Side-chain changes in a minibinder against an SKP1-like protein

The target is an SKP1-like protein from Amygdaloideae.

Target sequence: MSSSASKSRVVRLRSANNEIFEVEEAIVALSEPIKNLIDVIGVNHVIPMPDVRSKTLAMVIEWCKYHAASDQGPRNTKELIKEWEEELDQADLVIDLLCTASFLCIKDLQDQMFQRVADLIKVKTLEEICELFHVKNDFSS

Starting binder sequence: MEEIRRLLRGRAEDMKELGARVVRLLLEIAAGLSPEERERKEREYAAFRESIERRFRERLRRLQ

Modelled complex:
């Protein structure tokens, strides 16, 4: 049972900006849809991430790396997570992260972004929320 | 490979719809859903998400 050499293989993801992100197979295996796709086409093809900007994809990959360790990783992982979370005051980015986490079926990230949207909404008026998320305010008469 | 690209595009479209439903649900909550209505709509969102995943798995299986 010495087939663990494949754990260090990389999978290539292409953003909507045509940037290639190389991610360890073990990280992408957290994504059931991508894991199943790799089982069909192998790891030698670049997998497009339709409509996923490079910024968003980079942040998702970072999230996965920071949260993949069951033990404590590098001592500064908690600081990196804090820095990662500081950008979550941008509503468009949070929605992008939610959609991308959903595309990849990364449940914990989906839940985190859902809660972050709820938190952004909780402190704002309905008009402010509609402006923040670019939706029509048809809730007031 | 063209079929895979088409499959991934469709999934991206499904996820945009899912995101729109998140925003709408949270707007409705902010506008004053009762706890019971909130729980019902959250379950509907979860069911829609599961249906997307089931459809993706089936389509991918047909490509094998």
């Amino acid at each position: 049972m010495s087939s663990s050499a494949s754990k260090s293989r990389v999978v290539r993801l292409r953003s909507a900006n045509n940037e290639i992100f190389e991610v360890e197979e073990a990280i992408v295996a957290l994504s059931e849809p991508i894991k199943n796709l790799i089982d069909v086409i192998g790891v030698n093809h670049v997998i497009p991430m339709p409509d996923v900007r490079s910024k968003t994809l980079a942040m998702v990959i970072e999230w996965c790396k920071y949260h993949a360790a069951s033990d404590q990783g590098p001592r500064n992982t908690k600081e990196l997570i804090k820095e990662w979370e500081e950008e979550l005051d941008q509503a468009d980015l949070v929605i992008d992260l939610l959609c991308t986490a959903s595309f990849l079926c990364i449940k914990d990230l989906q839940d985190q972004m859902f809660q972050r949207v709820a938190d952004l909404i909780k402190v704002k008026t309905l008009e402010e929320i509609c402006e923040l998320f670019h939706v029509k305010n048809d809730f007031s008469s | 490979m063209e079929e895979i690209r088409r499959l991934l595009r469709g999934r991206a479209e499904d996820m945009k719809e899912l995101g729109a439903r998140v925003v709408r649900l949270l707007l409705e909550i902010a506008a004053g859903l009762s706890p019971e209505e909130r729980e019902r709509k959250e379950r509907e969102y979860a069911a829609f998400r599961e249906s997307i995943e089931r459809r993706f798995r089936e389509r991918l299986r047909r490509l094998q």

All structures and binding outcomes here come from computer modelling, and none is measured.

1. Changing binder alanine 12 to valine is predicted to weaken binding greatly. Ala12, in the first helix, rests against target Pro50 and Phe103, whereas the valine design cannot be placed reliably on the target. A branched side chain probably crowds a space suited to a methyl group. The starting sequence remains the working design.

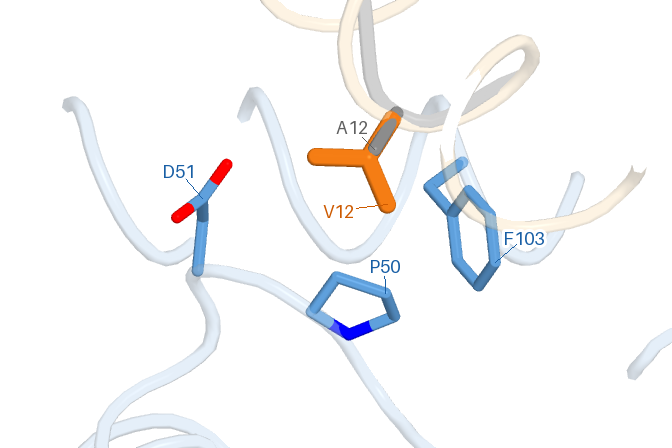
Alanine 12 to valine, with the old side chain in gray, the new one in orange and target Pro50, Asp51 and Phe103 in blue. The close-ups each come from a single predicted structure, whose polar contacts are dashed; the text goes by what most predictions agree on, which may be fewer bonds.

2. The design with arginine 24 changed to lysine ranks lower. Arg24, further along the first helix, forms a salt bridge with target Asp138 and lies against Phe139. With lysine, the binding arrangement is uncertain. Positive charge alone seems insufficient, perhaps because arginine's flat guanidinium group is better at engaging a carboxylate beside an aromatic ring. Arg24 stays.

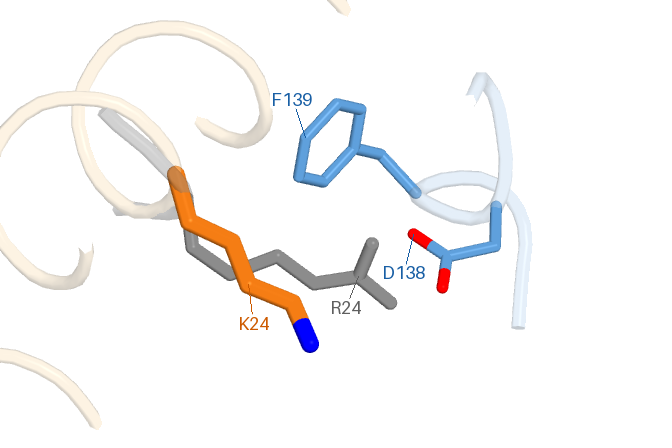
Arginine 24 to lysine, with target Asp138 and Phe139.

3. Changing leucine 8 to threonine leaves the rank about level. Leu8, early in the first helix, contacts target Leu37, Pro48, Pro50 and Phe103. The shorter threonine loses Leu37 but keeps the rest, while binder Ile4 gains contact with target His45. This hydrophobic patch apparently tolerates a smaller, partly polar occupant, but the change is not adopted.

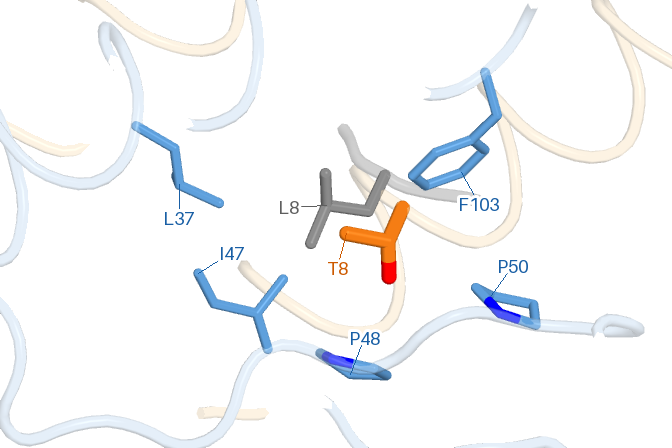
Leucine 8 to threonine, with target Leu37, Ile47, Pro48, Pro50 and Phe103.

4. Replacing lysine 16 with phenylalanine gives a design that is inferior by the score. The lysine reaches from the first helix to a target loop, where it lies against Asp51 and forms a salt bridge with it. No dependable complex emerges for phenylalanine. An uncharged ring cannot supply that ion pair, which may account for the drop, and Lys16 is retained.

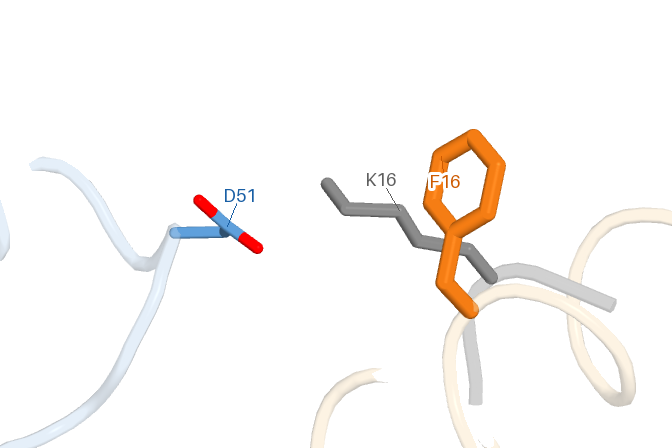
Lysine 16 to phenylalanine, with target Asp51.

5. With leucine 8 changed to tyrosine, the design ranks far lower. Leucine's fit among target Leu37, Pro48, Pro50 and Phe103 gives way to a complex too uncertain to interpret. Since threonine is tolerated here, the likely problem is the bulk of the rigid ring. The working design keeps Leu8.

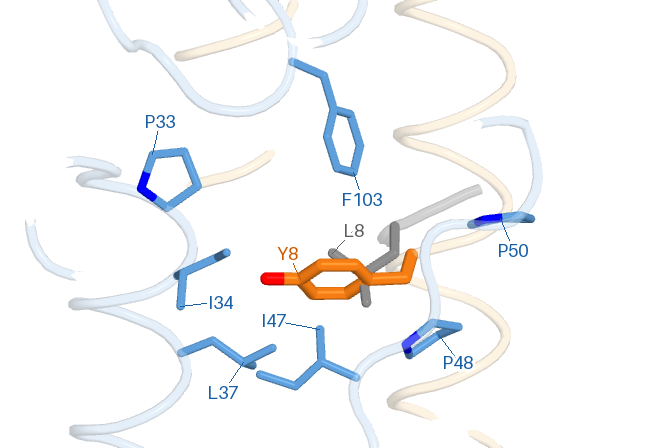
Leucine 8 to tyrosine, with target residues including Leu37, Pro48, Pro50 and Phe103.

6. Changing alanine 30 to lysine is predicted to strengthen binding. Ala30, late in the first helix, only grazes target Ile121. Lysine packs against that residue and hydrogen-bonds to its backbone. Both parts of the side chain appear useful: the hydrocarbon stem covers a nonpolar surface, and the amino group can donate to a carbonyl near the end of a target helix. This becomes the working design.

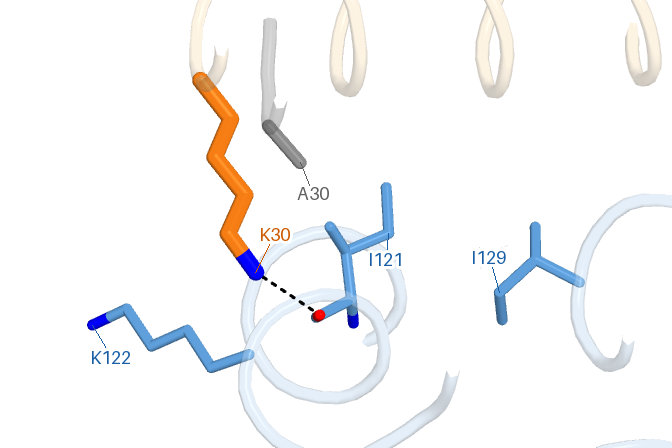
Alanine 30 to lysine, with target Ile121, Lys122 and Ile129.

7. Substituting glutamine for arginine 9 makes little difference to the score. Arg9, in the first helix, forms a salt bridge with target Asp51, while glutamine only brushes Pro50 and Asp51. That bridge seems dispensable, possibly because binder Lys16 can pair with the same aspartate. The working design is unchanged.

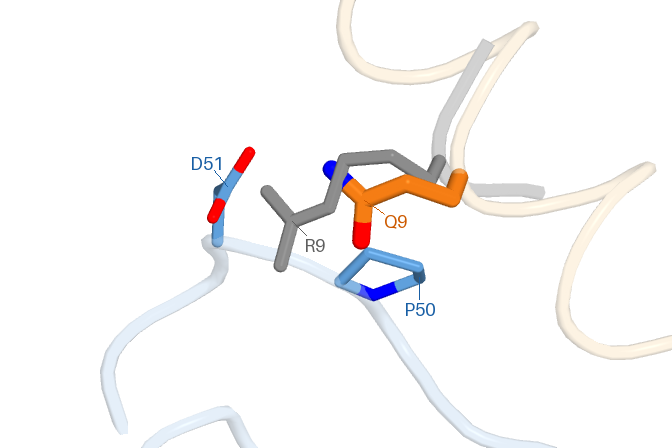
Arginine 9 to glutamine, with target Pro50 and Asp51.

8. The change of methionine 15 to arginine ranks lower than the working design. Met15, in the first helix, lies against the target helix bearing Ser102 and Phe103. Arginine contacts Cys99 and Phe103 and hydrogen-bonds to the backbone of Asp51. Elsewhere, binder Leu25 gains contact with target Phe114, and binder Arg49 meets target Gln110 but approaches the similarly charged Lys107. That repulsion, or the cost of confining a large charged group at position 15, may outweigh the gains. The change is dropped.

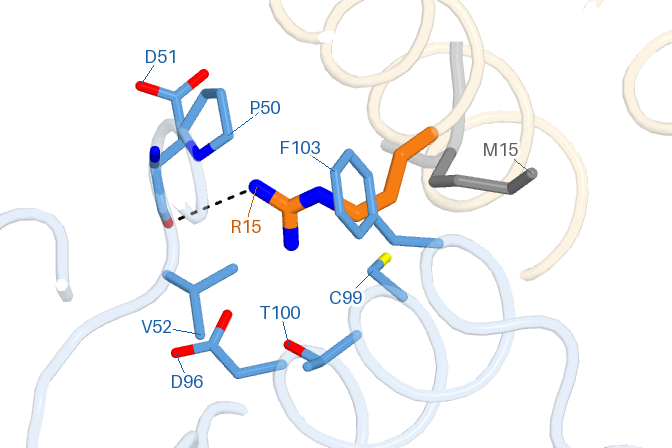
Methionine 15 to arginine, with target residues including Asp51, Cys99 and Phe103.

9. A design with arginine 11 changed to lysine is far inferior by the score. From the first helix, Arg11 contacts target Pro33 and Phe103 and hydrogen-bonds to the Phe103 backbone. Lysine keeps only the packing against Phe103, and the distant hydrogen bond from binder Lys30 to target Ile121 also disappears. Arginine's reach and broad hydrogen-bonding head may help seat the whole helix, and it stays.

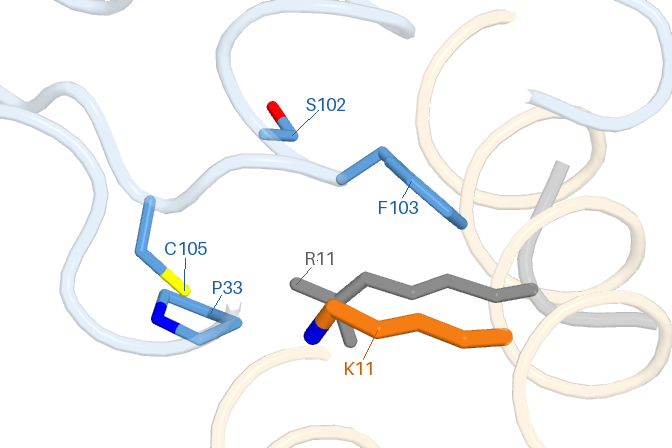
Arginine 11 to lysine, with target Pro33, Ser102, Phe103 and Cys105.

10. Changing glutamate 28 to valine greatly weakens predicted binding. Either residue, late in the first helix, touches target Phe139. With valine, however, binder Lys30 loses its hydrogen bond to target Ile121, and binder Arg49 comes near the positive charge of target Lys107. Valine branches close to the backbone and is poorly suited to helices, so it may disturb this segment. It is not kept.

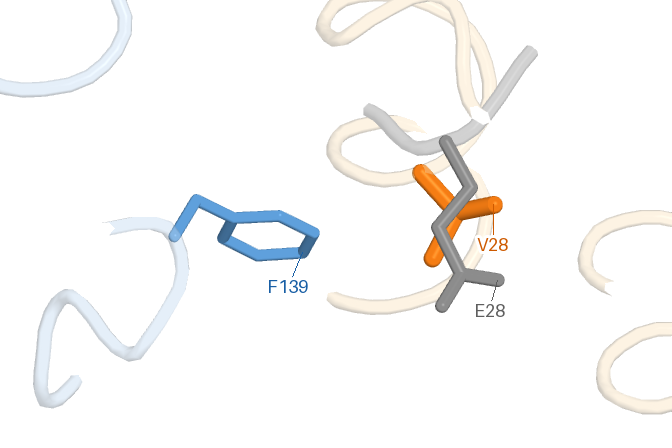
Glutamate 28 to valine, with target Phe139.

11. Asparagine in place of arginine 24 ranks far lower. The salt bridge to target Asp138 and the packing against Phe139 both vanish, and asparagine finds no consistent partner on the target. Together with the lysine result, this suggests that length and charge both matter, with arginine's particular shape adding something further. Arg24 again stays.

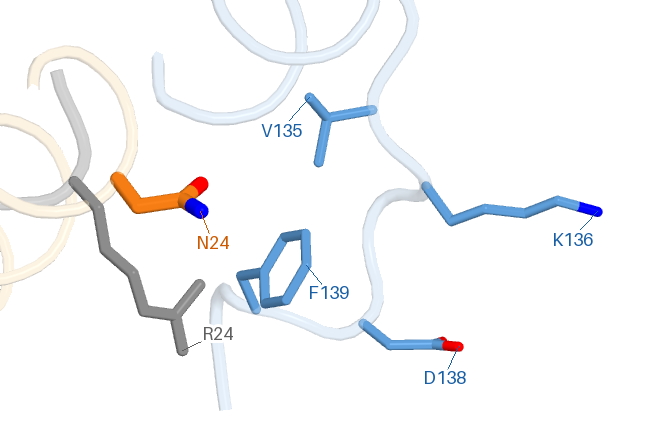
Arginine 24 to asparagine, with target Val135, Lys136, Asp138 and Phe139.

12. Changing glutamate 28 to tyrosine gives an inferior design by the score. Tyrosine contacts target Phe139, as glutamate does, so the contacts do not explain the decline. Placing a second aromatic ring beside Phe139 brings no evident advantage, and the change is set aside.

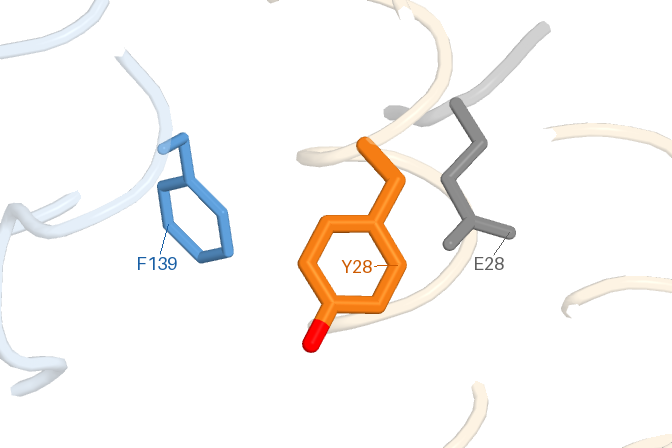
Glutamate 28 to tyrosine, with target Phe139.

13. With glutamate 28 changed to alanine, the design ranks higher. Alanine also touches target Phe139, so the contacts again leave the outcome unexplained. One inference that fits all the variants is helix preference: alanine favors a helix more than glutamate does, while tyrosine and valine favor it less. Ala28 joins Lys30 in the working design.

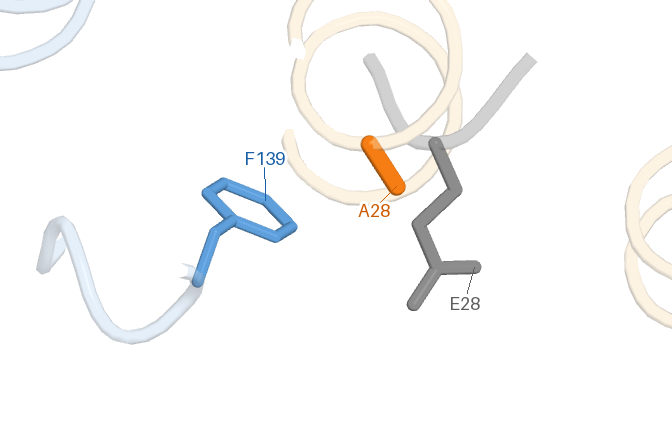
Glutamate 28 to alanine, with target Phe139.

14. Shortening methionine 15 to alanine is superior by the score. In the working design, Met15 contacts target Cys99, Ser102 and Phe103. Alanine gives up Cys99 but keeps the other two, and Arg49, in the binder's second helix, gains a salt bridge with target Asp111. A small residue may let the binder settle more favorably against this target helix, consistent with the lower rank of arginine here. Ala15 is carried forward.

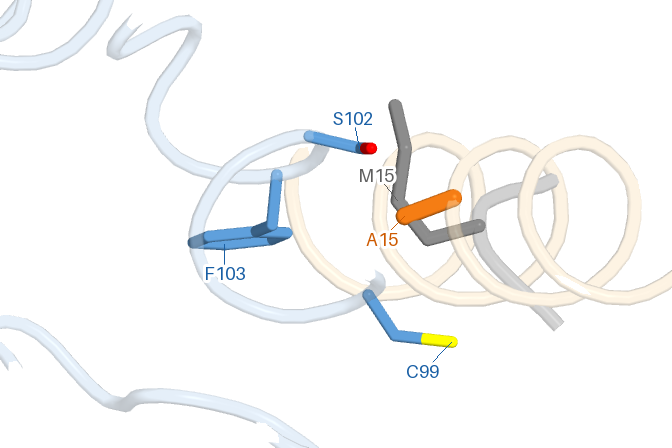
Methionine 15 to alanine, with target Cys99, Ser102 and Phe103.

15. Changing leucine 18 to methionine leaves predicted binding essentially unaltered. Leu18, midway along the first helix, makes only glancing contact with target Ser102 and Gln110. Methionine packs against Ser102, and binder Arg49 gains contact with target Gln110. Extra nonpolar contact with a small polar residue presumably offers little, and Leu18 is retained.

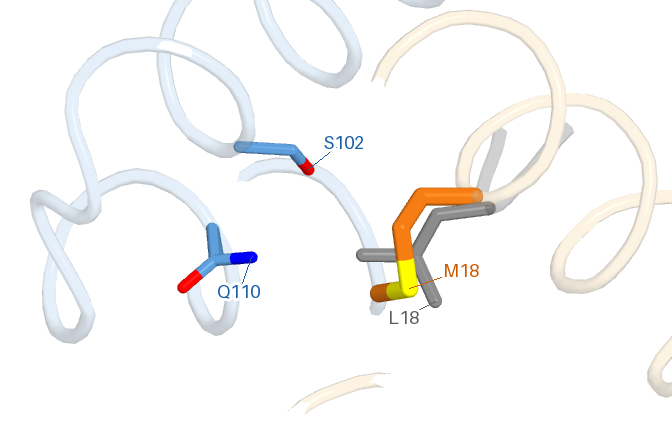
Leucine 18 to methionine, with target Ser102 and Gln110.

16. Replacing leucine 25 with tryptophan is predicted to weaken binding. Both side chains reach target Phe114 from the first helix, but with tryptophan, Tyr45 of the binder's second helix loses its own contact with that ring. The bulky indole may displace a useful neighbor without gaining a new partner. Leu25 stays.

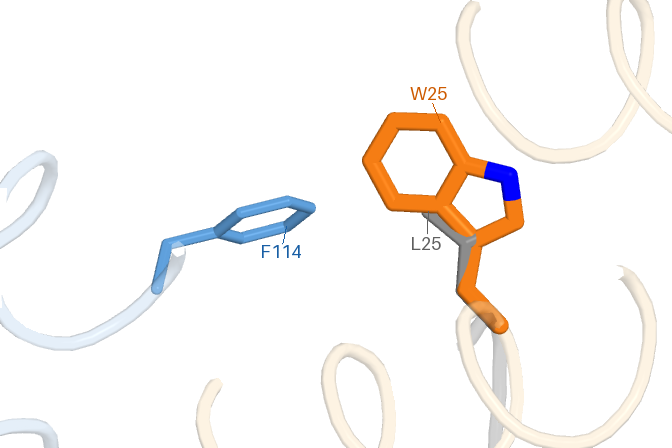
Leucine 25 to tryptophan, with target Phe114.

The best design overall is design 14, which combines alanine 30 to lysine, glutamate 28 to alanine and methionine 15 to alanine. It ranks far higher than the starting design, and its interface is predicted with confidence.

Final binder sequence: MEEIRRLLRGRAEDAKELGARVVRLLLAIKAGLSPEERERKEREYAAFRESIERRFRERLRRLQ

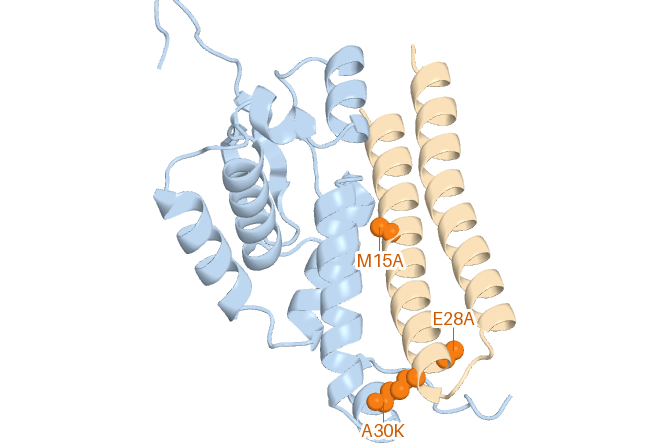
The whole final complex, with the target in pale blue, the binder in pale orange and the side chains that differ from the start as orange spheres.

The predictions favor a long first helix that follows the target's hydrophobic surface with modestly sized side chains. At one end, binder Leu8, Ala12 and Ala15 gather around target Phe103. Further along, binder Val22, Leu25 and Leu26 cover target Phe114, and binder Leu27 meets target Ile129 and Phe139. The second helix adds Tyr45 against target Phe114, and Phe56 and Leu60 along the target helix running from Pro33 to Val40. Of these binder positions, only 8, 12, 15 and 25 are tested, and none benefits from a larger residue. Alanine is also favored at 28, although it has no listed target contact in the final model, where binder Ala31 meets Phe139.

The favored polar residues are long and positively charged. Binder Arg11 hydrogen-bonds to the backbone of target Ser102 and Phe103, and binder Lys16 pairs with target Asp51. In the final model, binder Lys30 bonds to the backbone of target Ile121, Lys122 and Lys124, and binder Arg49 engages target Gln110 and Asp111. Arginine is preferred at binder position 24, though its bridge to target Asp138 is not evident in the final complex. Positions 9 and 18 appear more permissive.

The predictions argue against aromatic replacements at binder positions 8, 16, 25 and 28, valine at 12 or 28, arginine at 15, and treating lysine as an equivalent of arginine at 11 or 24.